Side-chain preferences of a minibinder against a methyltransferase DNA binding domain protein

The target is the methylated-DNA-[protein]-cysteine S-methyltransferase DNA binding domain-containing protein from Bacillota.

Target sequence: MEAFTQRVIEIVGSIPEGRVMTYGQVARNAGSPRAARQVVRILHSMSKKYKLPWHRVVNAKGEISIQDDASYEMQILLLQTEGIEMAERGQLDLIRYQVKAQDRAPKT

Starting minibinder sequence: NNLSKKTQKQIFLAAKKVLKSAKKKILRKIKKSGGKDKQALRDLKEVEALLKEISAAPVGDTDISRRAVKFIVKIFKPGQ

Backbone model:
Amino acid sequence: MEAFTQRVIEIVGSIPEGRVMTYGQVARNAGSPRAARQVVRILHSMSKKYKLPWHRVVNAKGEISIQDDASYEMQILLLQTEGIEMAERGQLDLIRYQVKAQDRAPKT
Amino acid sequence: NNLSKKTQKQIFLAAKKVLKSAKKKILRKIKKSGGKDKQALRDLKEVEALLKEISAAPVGDTDISRRAVKFIVKIFKPGQ
């Protein structure tokens, strides 16, 4: 397994319940700040195997951008059951819910 | 655990909607297997029971919503 892929798995797996990261934030924390699209691919291919909380990763606008209707509904449902409130459907407040640098972040 | 009443109602309504989608997925599995997928037959009985119960419960009921979410995760989790 590539080192970047392993770091993405670890970072996503560590996202606390009720919090989110953006794809770009995961990529930066994994050591490749411009690899957000690769994070999307890793989550798509690896989330089953590693039981990743893929629902805790959103786009840079705080939007749930999955195109598959069932996955879209599932991501909204899982985030809401974790206590994330959405004023507009599929839109969450990153200021409120995004994991911040001072949280219990892994060392880099 | 002490989610707002607004969020509890949103979860309830979303869970009911996703249960209907889960039932469609299960019915397709049964059709593709020619009725031979025994796990899908058991899942059909469970989703139908959950749909009946959530339709009869007050909107926002947390117990049925929690049980529905647990089932939904089982059906849609990447374990296949």

All structures and outcomes described here are computed predictions, and none comes from a laboratory measurement.

The first variant makes the mutation V73->M in the binder's helix 3, where valine rests against target M74. Predicted binding is about the same, so the starting design remains the incumbent, the best design so far. Methionine reaches target L78 instead, apparently trading one hydrophobic contact for another.

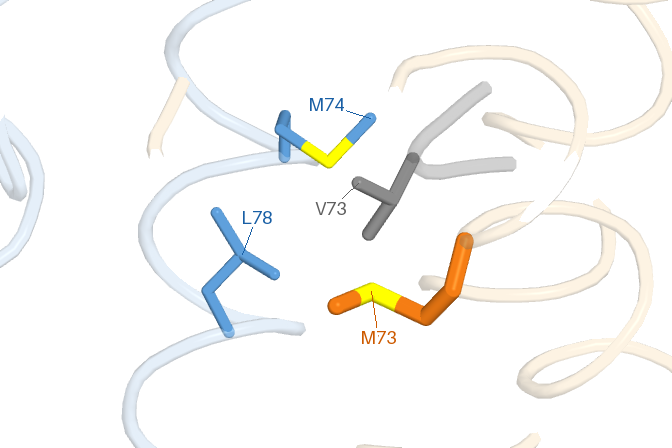
V73->M is shown with target M74 and L78, with the old side chain gray, the new one orange and target residues blue. Only one of the repeated predictions is pictured each time, with dashes for its possible hydrogen bonds; the discussion ignores those that don't recur across predictions.

In helix 1, Q10->I replaces a glutamine that hydrogen bonds to target Q80. The predicted effect is negative. No reliable bound arrangement emerges, possibly because the isoleucine side chain cannot supply that bond.

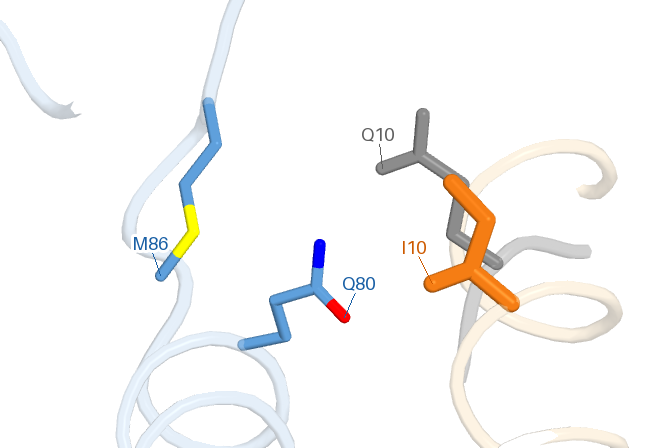
Q10->I is shown with target Q80 and M86.

A15->Y + K17->Y alters two helix 1 residues: A15 touches target L77, while K17 forms a salt bridge with target E73 near the like-charged target R89. This variant is expected to be a weaker binder. Its placement is uncertain, and either crowding at position 15 or loss of the salt bridge could be responsible.

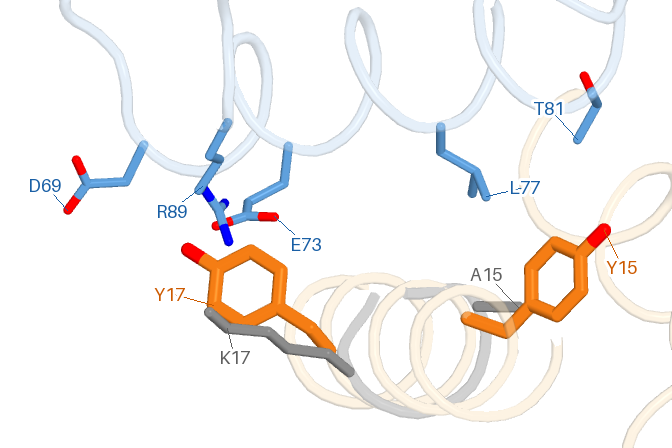
A15->Y + K17->Y is laid onto the incumbent's pose, with target D69, E73, L77, T81 and R89.

Q10->E puts an acid in place of the amide that bonds to target Q80. Predicted binding is essentially unchanged, and the mutation is not kept. Glutamate preserves the hydrogen bond, suggesting that polar bonding matters more here than charge.

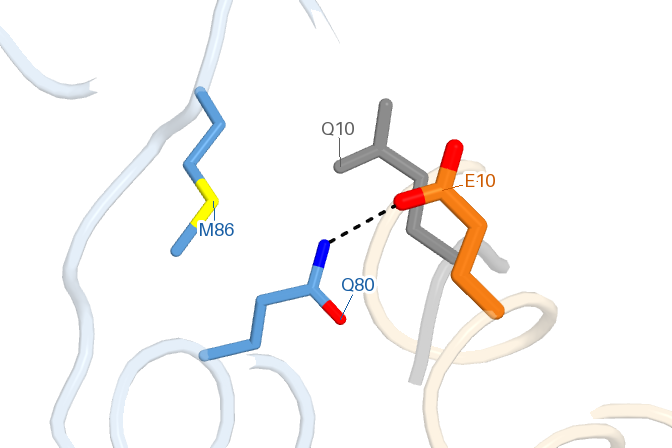
Q10->E is shown with target Q80 and M86.

I72->W enlarges a helix 3 residue that lies against target M74. The result is a poorer predicted binder. The complex cannot be modelled with confidence, perhaps because the indole ring is too bulky for this site.

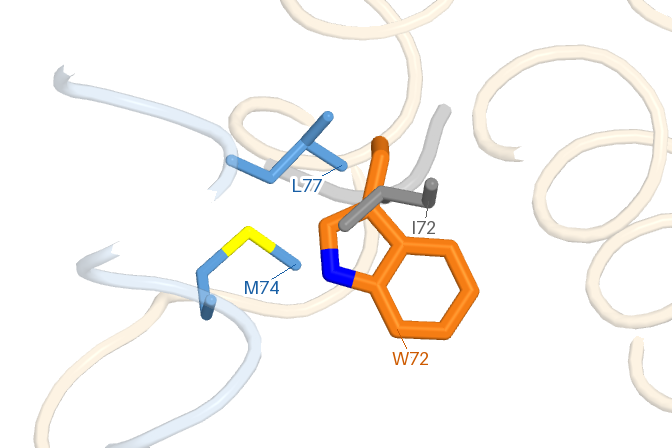
I72->W is shown with target M74 and L77.

I11->E introduces a charge where helix 1 meets target Q80 and T81. The variant is predicted to bind more weakly. Its contacts are unresolved, but partly burying a carboxylate without a countercharge would plausibly be costly.

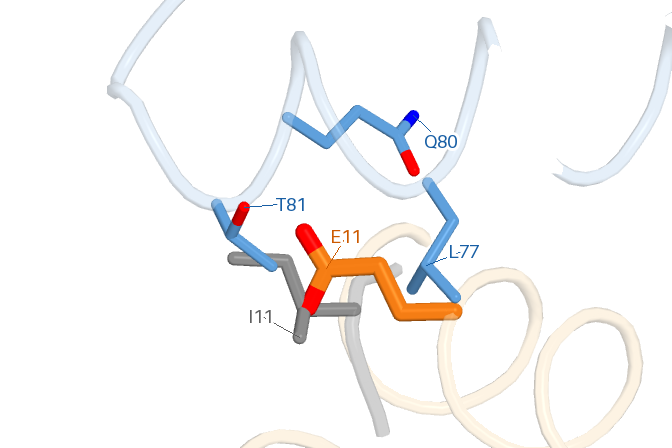
I11->E is shown with target L77, Q80 and T81.

I11->Y + K17->L changes both the isoleucine beside target Q80 and T81 and the lysine paired with target E73. Predicted binding is weaker. There is no dependable model of the complex, and the effect of the larger ring cannot be separated from that of the missing salt bridge.

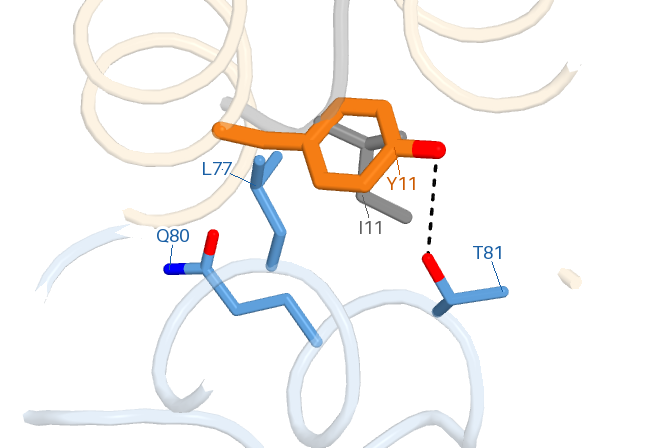
I11->Y is shown with target L77, Q80 and T81.

I11->Q + V73->L replaces the same isoleucine along with the valine on target M74. The predicted effect is roughly neutral, and the incumbent stays. Q11 makes a backbone hydrogen bond with target Q80, L73 only grazes target L78, and binder A14 gains contact with target E73. In this pairing, position 11 seems to tolerate an uncharged polar residue of moderate size.

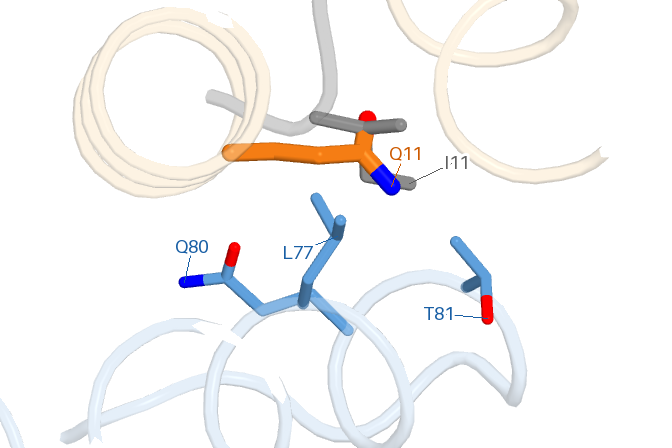
I11->Q is shown with target L77, Q80 and T81.

I72->L moves a branch in the side chain that contacts target M74. This variant is predicted to bind far more tightly and becomes the incumbent. L72 still touches M74, as binder V18 now does too, and binder F76 adds target W54 and S71. Since the volume is unchanged, leucine's shape probably lets both helices settle more closely onto the target.

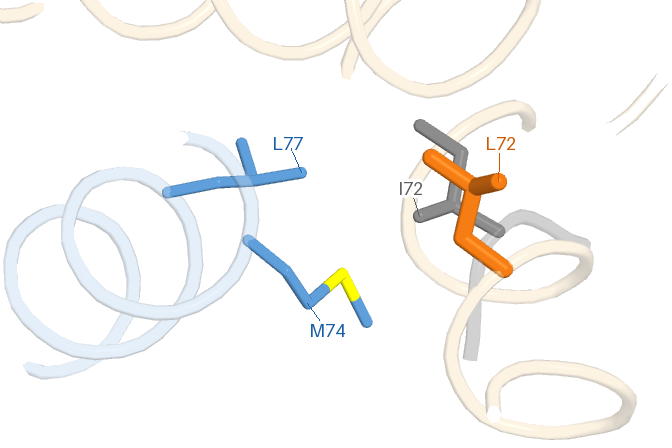
I72->L is shown with target M74 and L77.

K6->Q + L72->F changes a helix 1 lysine that hydrogen bonds to the backbone of target A87, together with the leucine on target M74. The predicted effect is strongly negative. The binder has no well-defined placement. As with tryptophan, an aromatic ring may crowd position 72, although losing the lysine could also contribute.

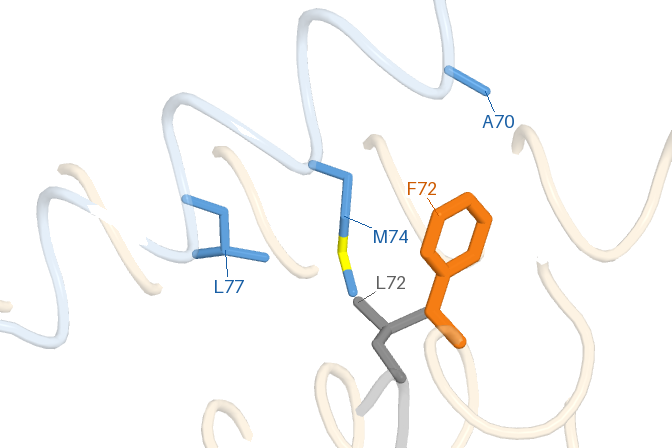
L72->F is shown with target A70, M74 and L77.

K17->E + F76->Y reverses the charge facing target E73 and adds a hydroxyl to the helix 3 ring that contacts target W54, A70, S71 and M74. The variant is a much poorer predicted binder. Y76 keeps those contacts and adds hydrogen bonds to A70 and S71, whereas E17 has no stable partner. Repulsion from E73 is a plausible cause, but neither mutation is tested alone.

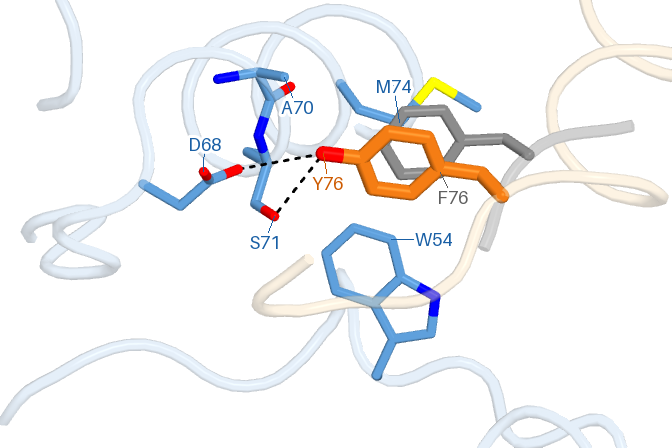
F76->Y is shown with target W54, D68, A70, S71 and M74.

A14->Y enlarges a small helix 1 residue that touches target L77. Predicted binding is much weaker. Tyrosine reaches target E73, I76 and L77, and binder K17 no longer lies near target R89. These seemingly favorable changes do not explain the result.

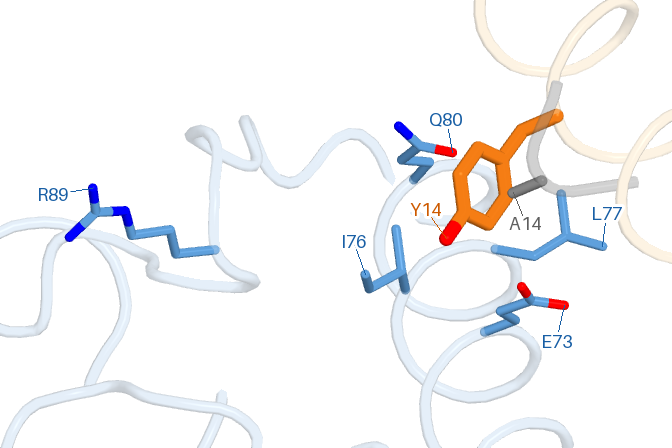
A14->Y is shown with target E73, I76, L77, Q80 and R89.

A14->L + K77->T replaces the alanine on target L77 and a binder loop lysine lying against the like-charged target K48. The variant is expected to be a far stronger binder, and both mutations join L72 in the incumbent. L14 contacts target E73, I76 and L77, T77 contacts target S47 and K48, and binder K17 is again clear of target R89. Leucine may fit where a rigid ring does not, and threonine may relieve repulsion, but their separate shares are unknown.

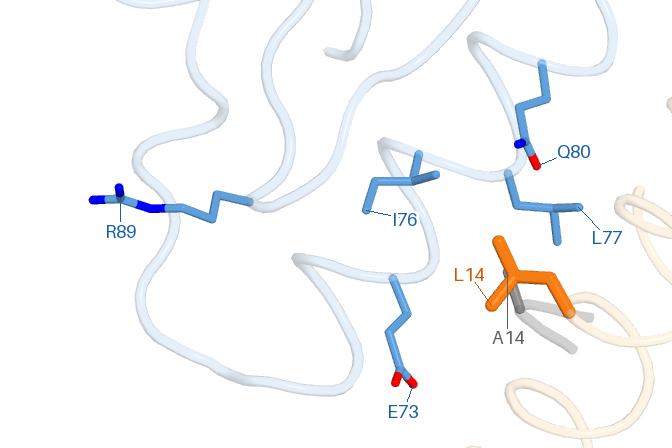
A14->L is shown with target E73, I76, L77, Q80 and R89.

L14->M + Q80->M changes the leucine on target E73, I76 and L77 and the binder's own terminal glutamine, which brushes target S45 and K48. The predicted effect is negative. M14 keeps the same partners and M80 meets target H44, but binder I11 loses target L77 and binder T77 loses target K48. Either mutation might loosen the neighboring packing.

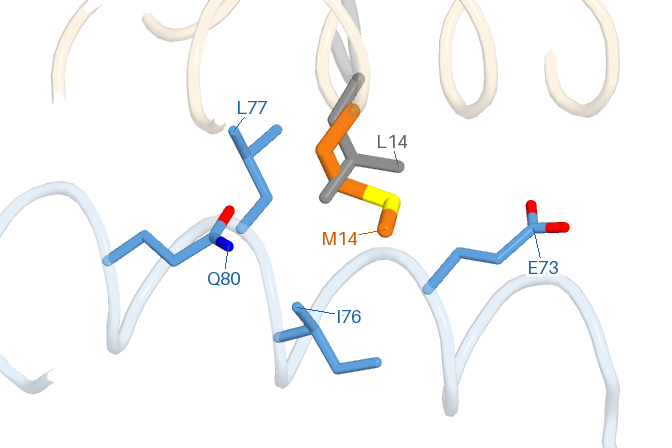
L14->M is shown with target E73, I76, L77 and Q80.

S21->F replaces a helix 1 serine that scarcely reaches target A70 and E73. Predicted binding is stronger, and this variant becomes the incumbent. The ring lies against target D69 and A70, probably extending the packed surface, even though binder K17 is once more near target R89.

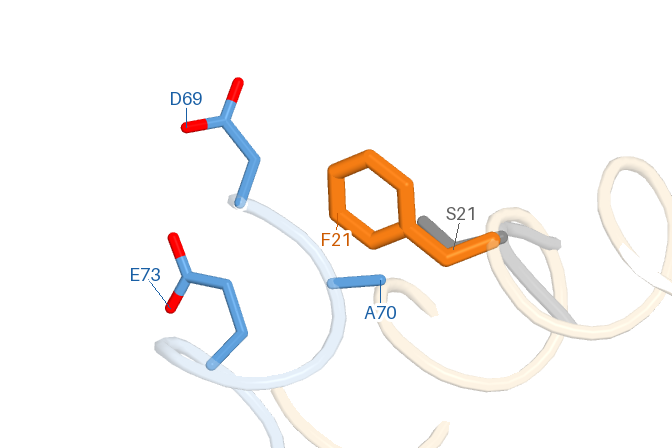
S21->F is shown with target D69, A70 and E73.

F76->K exchanges the ring on target A70 and M74 for a flexible, charged chain. The variant is predicted to bind far more weakly. K76 retains only M74, and binder L3, T77 and P78 lose target T81, S47 and H44, respectively. New hydrogen bonds from binder Q10 to target Q80 and from binder G79 to target S71 apparently cannot replace the lost packing.

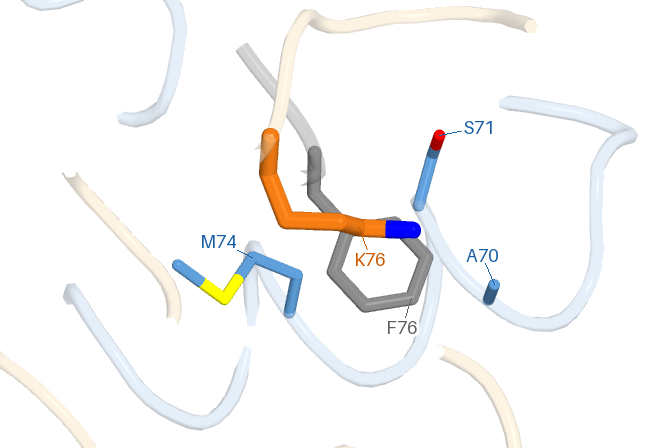
F76->K is shown with target A70, S71 and M74.

The best design overall carries A14->L + S21->F + I72->L + K77->T. It is a far better predicted binder than the start, and its interface is modelled with confidence.

Final sequence: NNLSKKTQKQIFLLAKKVLKFAKKKILRKIKKSGGKDKQALRDLKEVEALLKEISAAPVGDTDISRRAVKFLVKIFTPGQ

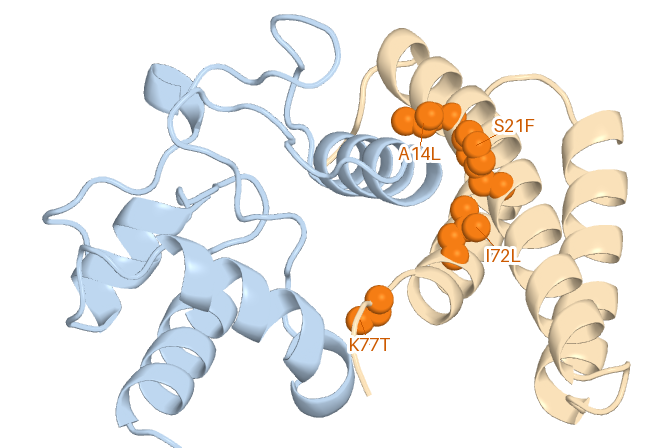
The final complex is shown with the target pale blue, the binder pale orange and side chains that differ from the start as orange spheres.

The predictions favor a binder that covers target M74 and L77 and their helical neighbors with closely fitted hydrophobic side chains. Binder helix 1 supplies I11, L14, A15 and V18, with F21 extending to target D69 and A70, while helix 3 supplies V69, L72, V73 and F76. Shape appears decisive: leucine is preferred at 72 and, alongside T77, at 14, phenylalanine suits 21 and 76, and 73 tolerates other aliphatic residues. Around this core, the favored design keeps a polar residue at 10, a lysine at 17 to pair with target E73, and an uncharged residue at 77, beside the backbone hydrogen bonds from binder P78 and G79 to target K48 and H44. The predictions disfavor isoleucine at 10, glutamate at 11, tyrosine at 14, tryptophan at 72 and lysine at 76. On the less certain evidence of paired mutations, they also discourage aromatic rings at 11 and 15, phenylalanine at 72 and replacement of K17.